Reshaping a minibinder for a DUF35 protein

The target is a DUF35 domain-containing protein from Actinomycetes, and the sequence used here may be just one domain of it. The site is a patch of beta strands and their neighboring loops.

Target sequence: MKLDKGIDTPPALPTPAPMIDADSAAFWAATCDGRLMLGFCTACGEHFFYPRPLCPLCGAWDATLRESAGLGVVHSWTTVYHGVDEYADTGPYMLAYVTLDEGPTLLTNIVECANGIAVNDLVEVVFHRTAAAAALPRFRPVHGGEGL

Starting binder, 76 residues: GRRVRVSNLSPEVFAELVRTPDPREFLRRNGATIPFVDDDRKVVALVRRGDDGEVEYAEVHLPDELFDAFKAAVEQ

The two are predicted to dock like this:
Amino acid sequence: MKLDKGIDTPPALPTPAPMIDADSAAFWAATCDGRLMLGFCTACGEHFFYPRPLCPLCGAWDATLRESAGLGVVHSWTTVYHGVDEYADTGPYMLAYVTLDEGPTLLTNIVECANGIAVNDLVEVVFHRTAAAAALPRFRPVHGGEGL
Amino acid sequence: GRRVRVSNLSPEVFAELVRTPDPREFLRRNGATIPFVDDDRKVVALVRRGDDGEVEYAEVHLPDELFDAFKAAVEQ
Repeated sequence: MKLDKGIDTPPALPTPAPMIDADSAAFWAATCDGRLMLGFCTACGEHFFYPRPLCPLCGAWDATLRESAGLGVVHSWTTVYHGVDEYADTGPYMLAYVTLDEGPTLLTNIVECANGIAVNDLVEVVFHRTAAAAALPRFRPVHGGEGL
Repeated sequence: GRRVRVSNLSPEVFAELVRTPDPREFLRRNGATIPFVDDDRKVVALVRRGDDGEVEYAEVHLPDELFDAFKAAVEQ
């Protein structure tokens, strides 16, 4: 049995629906299947975030979609103590930049981290279902095997 | 009375801090905030006086290279 990436697990943090537009629609549809999609430019060989047909790095129309392994490291983080809107009553939660193994760095929450996190900790994507046709990609610590 | 509490960095200030090519310019633009560094934890703390007279601060944990750049900017 494959490990569940958390798509069906009710999250502790709220799951506000994202704004979905033409440029982001494929990305959000893939999140419903537990897939984190990146742009990849075959002309310059770089991954980028968000996916779109025009490479933002070199301007080529050679961009395609590539699924991320969903693995990365904590780049930087801070604790949010007093959230706003949907997060107003959550208590403290983590806001972090994660650098994916493929290169892109993205802003997200770190979850399942009761013992804390550190810069360079290994993290993996989990998907928290929203009321829209989208799941939020969030990240959790990876331990060497079981529960470490 | 004067009290100390942990506050938030806004996502916008957090993004600016993380992405800045020039920590000295970032600190100058955020001049109402007094920066401190904690070398043991690789933390930049931003401290300011709140509207209610309380001392507020927020902490950001950074990778070594970015932390060192901020430390250099703070200690000058």

The binder's first helix lies across target Ser76, Trp77, Thr78, Leu95, Tyr97 and Leu107. Its fourth strand hydrogen-bonds to Trp77 and Thr78, and its first strand reaches Val80, Tyr81 and His82.

Every structure and binding change here is computed, with nothing measured in the lab. Substitutions are always in the binder, and each variant is compared with the template, meaning the best design so far.

Is the variant with p.Leu9Phe and p.Thr20Phe predicted to bind more tightly than the template? No, less tightly. Leu9, in a loop, only grazes target Thr78, and Phe9 makes no lasting contact. Loop position 20 stays clear of the target with either side chain. The rings add greasy surface without finding a partner, though the loss cannot be assigned to either one.

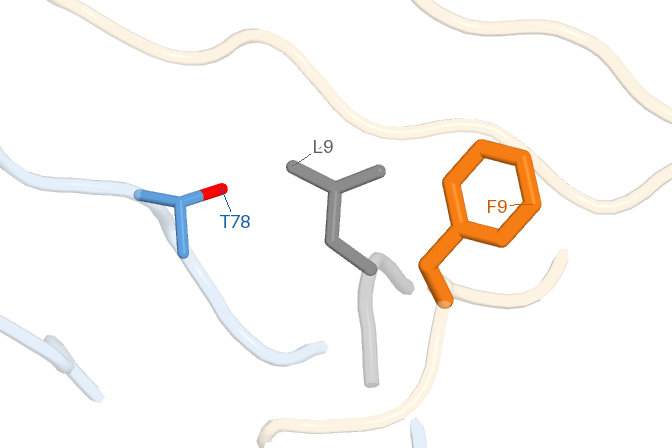
The p.Leu9Phe substitution near target Thr78, with the old side chain gray, the new one orange and target residues blue, as in all the close-ups. The close-ups each come from a single predicted structure, whose polar contacts are dashed; the discussion ignores those that don't recur across predictions.

Is p.Leu62Glu likely to gain or lose affinity? It is predicted to lose a great deal. Leu62 sits in the loop after the fourth strand, brushing target His75, Ser76 and Val119. With glutamate there, the binder cannot be placed reliably. A charge may be costly in a spot suited to a hydrophobic side chain.

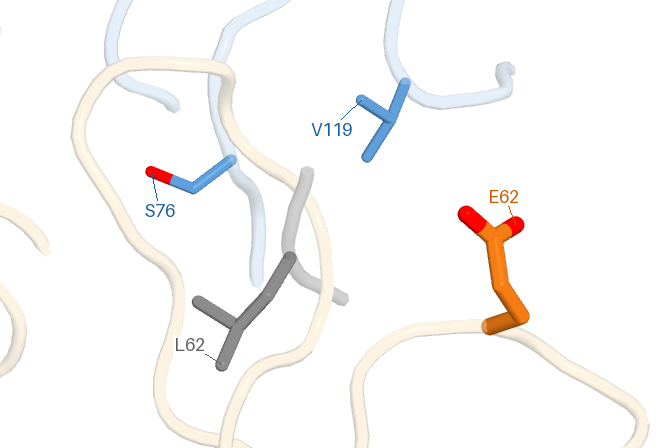
The p.Leu62Glu variant laid onto the template's pose, with target Ser76 and Val119.

Does p.Leu62Ile rate as positive, negative or null for predicted affinity? Strongly negative, most likely. Ile62 brushes target His75, Ser76 and Val119 just as leucine does, so the contacts don't explain the drop. Isoleucine branches closer to the backbone, which might strain the loop.

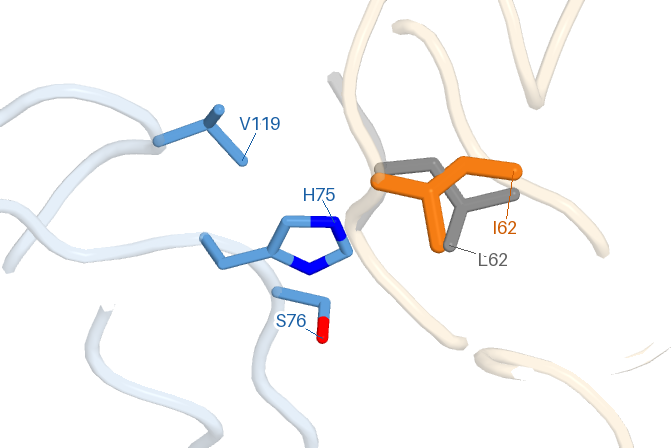
The p.Leu62Ile substitution beside target His75, Ser76 and Val119.

Is the p.Glu59Arg variant expected to be a stronger binder than the template? No, much weaker. Both residues make the same backbone hydrogen bond from the fourth strand to target Thr78. The charge reversal may matter, but the contacts offer no explanation.

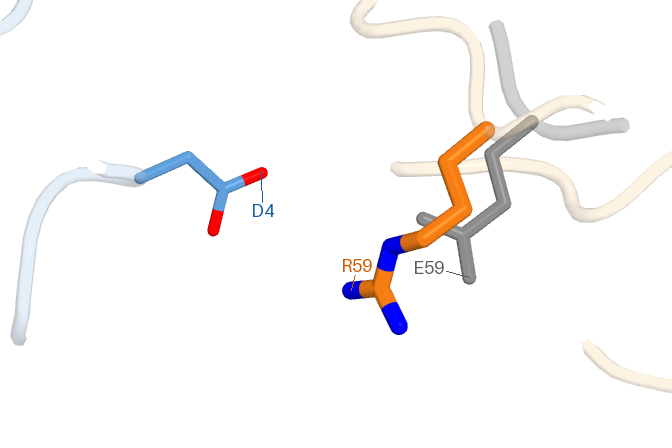
The p.Glu59Arg substitution, shown with target Asp4.

With p.Asn8His and p.Glu59Met together, does the modelled binder hold the target more tightly? No, predicted binding is weaker. Asn8, on the first strand, rests against target Val80 and His82 and hydrogen-bonds to the backbone of Tyr81 and His82. His8 keeps only the bond to His82, while Met59 preserves the backbone bond to Thr78. The small amide may fit this target loop better than a ring, although methionine could share the blame.

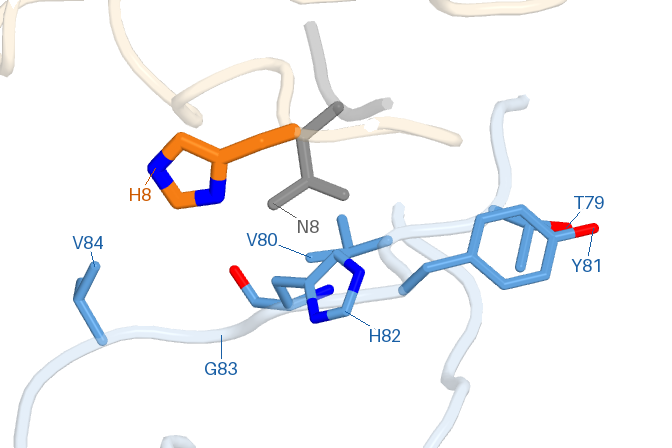
The p.Asn8His substitution along the target stretch from Thr79 to Val84.

Does the p.Arg19Phe variant bind more tightly in the model? Yes, more tightly. Arg19, on the first helix, hardly reaches target Tyr97, whereas Phe19 settles against both Tyr97 and Thr105. A flat, rigid ring plausibly covers this surface better than a flexible, charged chain. This variant becomes the template.

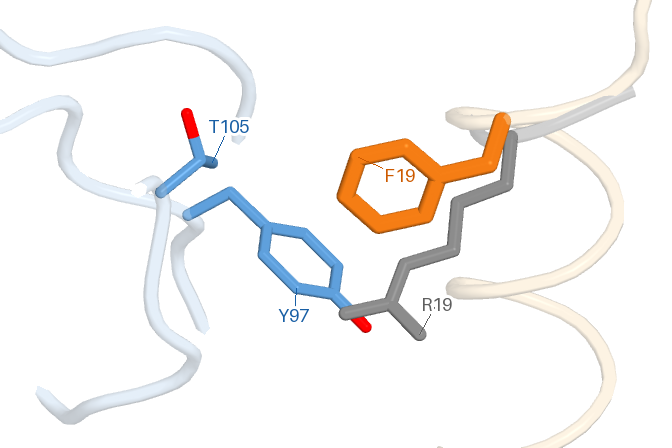
The p.Arg19Phe substitution with target Tyr97 and Thr105.

Is the pairing of p.Asn8Leu and p.Phe14His likely to gain or lose affinity? The prediction is a heavy loss. Leucine has no side-chain group for hydrogen bonding, and Leu8 lets go of the target loop. Phe14, on the first helix, spans target Ser76 to Thr78, Leu95 to Tyr97, and Leu107. The more polar His14 hydrogen-bonds to Ser76 but otherwise keeps only Ala96 and Tyr97.

Binder Ser7, Leu9 and Val18 pick up target Val80, Thr78 and His75, respectively, which apparently does not compensate. Either substitution could be responsible.

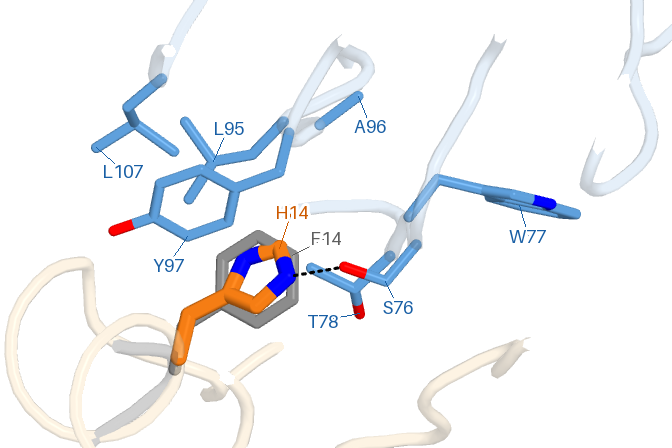
The p.Phe14His substitution among target Ser76, Trp77, Thr78, Leu95, Tyr97 and Leu107.

Are p.Val60Tyr and p.Leu62Phe together positive, negative or null for predicted affinity? Null, most likely. Val60, on the fourth strand, skims target Trp77 and Thr78, while Tyr60 leans properly on Thr78. Phe62 likewise makes firmer contact with Ser76 than leucine does. Meanwhile binder Asn8 loses its hold on target His82, so gains and losses may cancel. The template stays as it is.

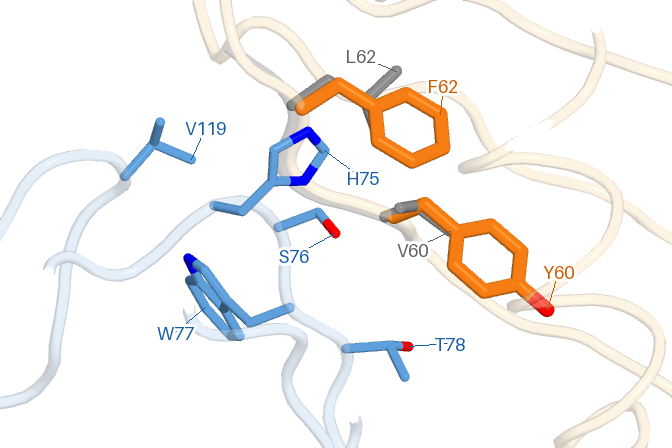
The p.Val60Tyr and p.Leu62Phe substitutions beside target His75 to Thr78 and Val119.

Is the variant with p.His61Phe and p.Pro63Leu a stronger predicted binder? No, far weaker. In the template, His61 pairs backbone to backbone with target Trp77 and also lies against it, while Pro63, in the following loop, meets His75 and Val119. The variant has no trustworthy docked arrangement. Losing proline's rigidity could loosen the strand's end, but its effect cannot be separated from that of losing histidine.

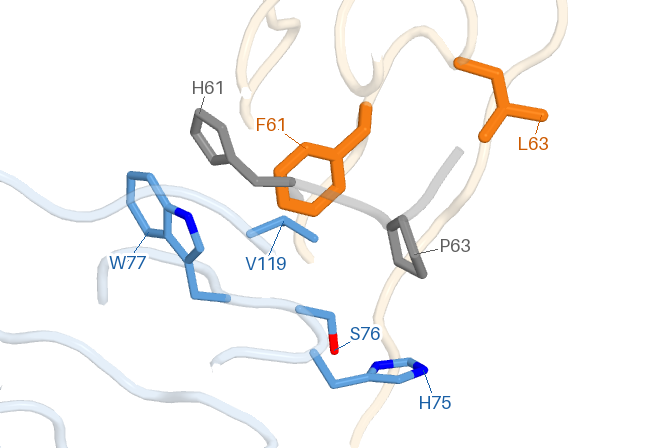
The variant with p.His61Phe and p.Pro63Leu laid onto the template's pose, with target His75, Ser76, Trp77 and Val119.

Do p.Pro11Ile and p.Phe14Leu give tighter modelled binding to the target? Yes, the variant is predicted to bind more tightly. In this template, Pro11 on the first helix only grazes target Leu95 and Leu107, whereas Ile11 nestles against Leu107. Leu14 covers less than phenylalanine but retains Leu95 and Tyr97, and binder Val6 loses target Tyr81.

The two aliphatic side chains may share the hydrophobic patch more comfortably, though neither can be credited alone. Both join Phe19 in the new template.

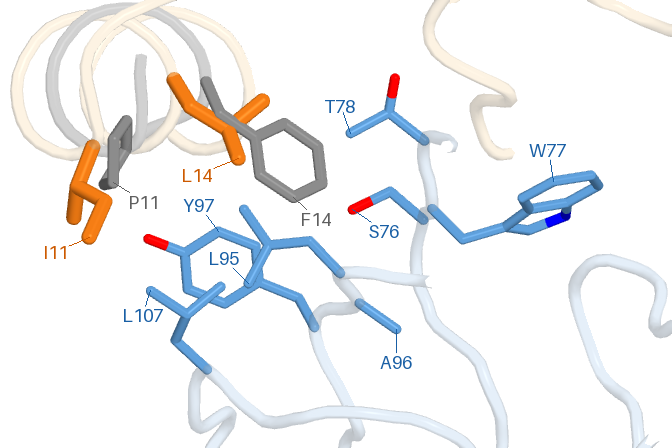
The p.Pro11Ile and p.Phe14Leu substitutions with target Leu95, Tyr97, Leu107 and their neighbors.

Is the p.Val18Arg variant predicted to bind more tightly than this template? No, much less tightly. Val18, on the first helix, sits against target Tyr97, and Arg18 reaches both Tyr97 and Thr105. However, binder Phe19 loses Tyr97, Asn8 loses Val80, and Ile11 trades Leu107 for Val80. Binder Ser10 gains contact with target Thr78 and a hydrogen bond to the Thr79 backbone. The long side chain seems to crowd the helix out of its seat.

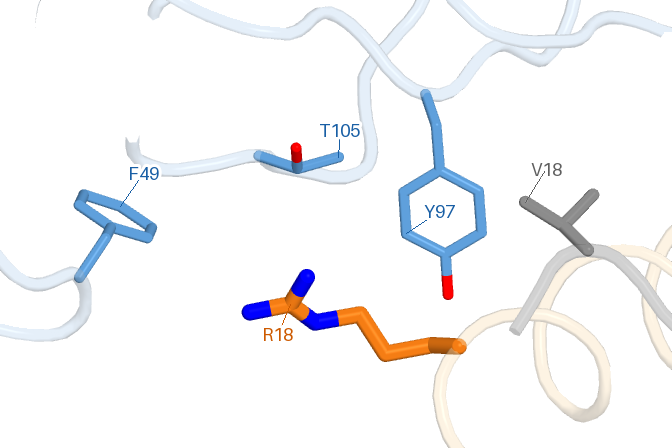
The p.Val18Arg substitution with target Phe49, Tyr97 and Thr105, the old binder laid onto the new pose.

Is p.Phe19Gln likely to gain or lose affinity? It is expected to lose a lot. Gln19 gives up target Thr105 and scarcely meets Tyr97, much like the original arginine. Binder Pro63 gains target Val119, but that seems a poor exchange for the ring's hydrophobic cover.

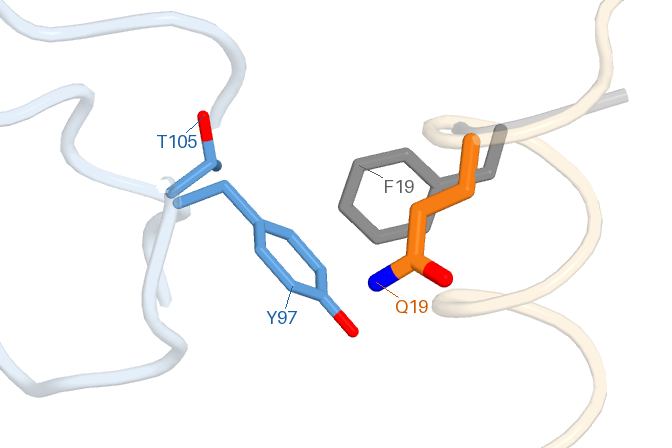
The p.Phe19Gln substitution with target Tyr97 and Thr105.

Does p.Val18His rate as positive, negative or null for computed affinity? Strongly negative, most likely. His18 adds target Thr105 to valine's contact with Tyr97, but the binder shifts. Binder Asn8, Ile11 and Phe19 lose the same partners as with Arg18, and Ser10 and Ile11 find the same new ones. Such different side chains causing the same rearrangement suggests that size is the problem.

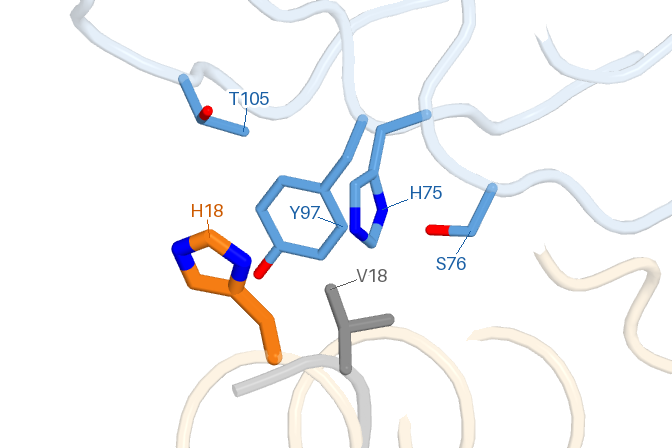
The p.Val18His substitution with target His75, Ser76, Tyr97 and Thr105.

Is the p.Phe19Ile variant a stronger binder in the prediction? No, much weaker. Ile19 holds neither target Tyr97 nor Thr105. Binder Asn8 also loses Val80 and His82, and Ile11 moves from Leu107 to Leu95, while Ser10 and Leu14 gain target Thr78 and Ser76. Being hydrophobic appears insufficient at position 19, which probably needs the reach and flat face of a ring.

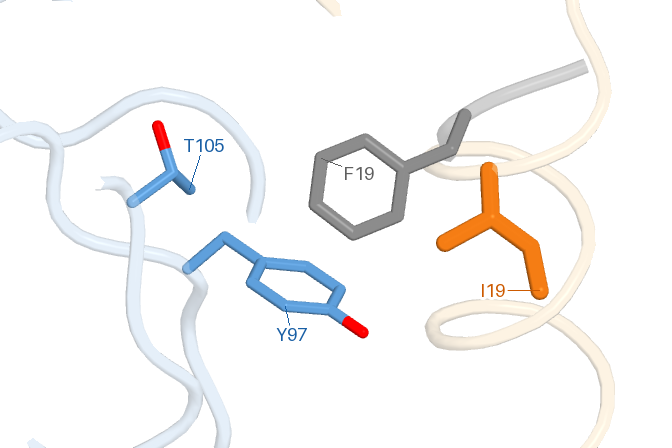
The p.Phe19Ile substitution with target Tyr97 and Thr105.

Does the p.Ala15Tyr variant grip the target more tightly in the model? No, predicted binding is essentially unchanged. Ala15, on the first helix, just brushes target Tyr97, and Tyr15 lies against it. Binder Leu14, Val18 and Phe19 already surround that residue, so another ring may have little to add. The template keeps alanine.

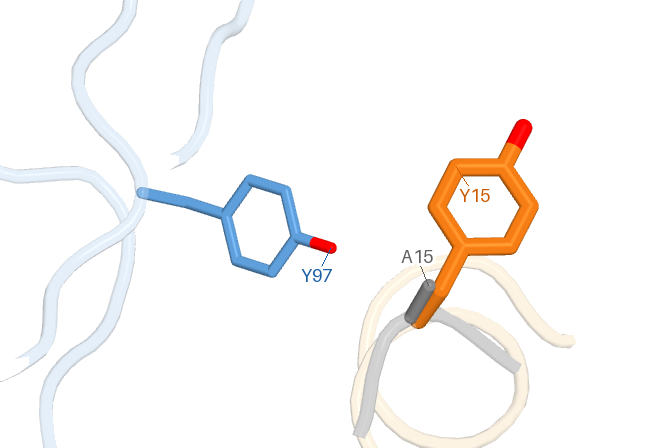
The p.Ala15Tyr substitution beside target Tyr97.

Is the variant with p.Val18Tyr and p.Leu62Ile predicted to bind more tightly? No, far less tightly. Val18 rests on target Tyr97 and Leu62 skims His75, Ser76 and Val119, but the variant cannot be docked with any certainty. Ile62 alone is unfavorable in an earlier template, and Tyr18 is another bulky replacement for valine, so both may contribute.

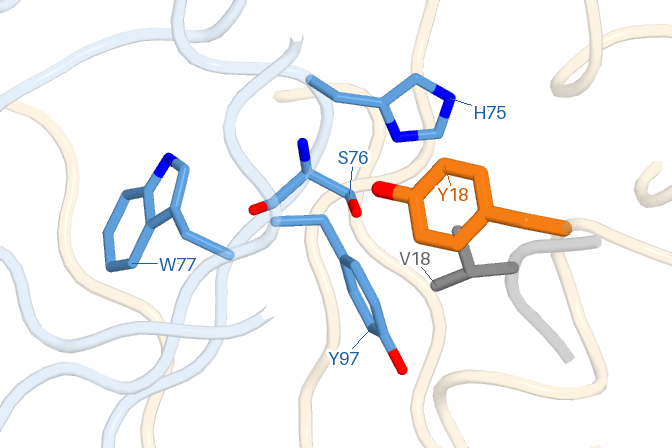
The p.Val18Tyr substitution with target His75, Ser76, Trp77 and Tyr97, the variant laid onto the template's pose.

The best design overall carries p.Pro11Ile, p.Phe14Leu and p.Arg19Phe. It is predicted to bind better than the starting binder, and its interface is modelled with confidence.

Final sequence: GRRVRVSNLSIEVLAELVFTPDPREFLRRNGATIPFVDDDRKVVALVRRGDDGEVEYAEVHLPDELFDAFKAAVEQ

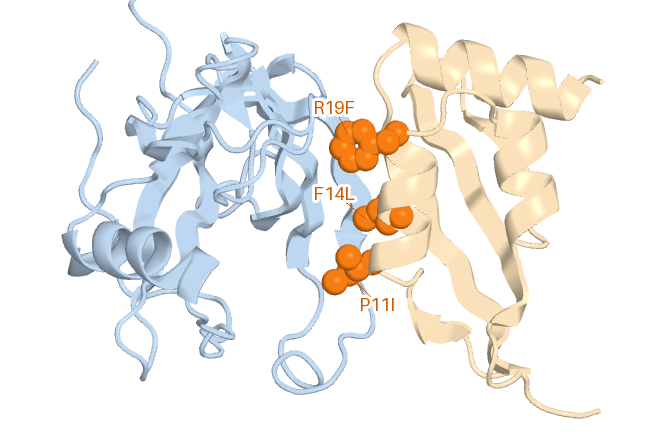
The final complex, with the target pale blue, the binder pale orange and the side chains that differ from the start as orange spheres.

For this target, the predictions favor a hydrophobic helix face with carefully sized side chains. Binder Ile11 and Leu14, favored as a pair, cover target Leu107, Leu95 and Tyr97. Position 18 does best with a compact valine against Tyr97, and position 19 with an aromatic ring spanning Tyr97 and Thr105.

Around that core, they favor keeping the small, polar Asn8 at target Val80 and the His82 backbone. They also favor leaving the fourth strand and its loop intact, with binder Glu59 bonded to target Thr78, His61 paired with Trp77, and Pro63 against His75.

The substitutions to avoid, by these predictions, are bulky residues at binder position 18, glutamine or isoleucine at 19, arginine at 59, and glutamate or isoleucine at 62. Extra rings at 15, or at 60 and 62 together, add contact without any predicted gain in affinity.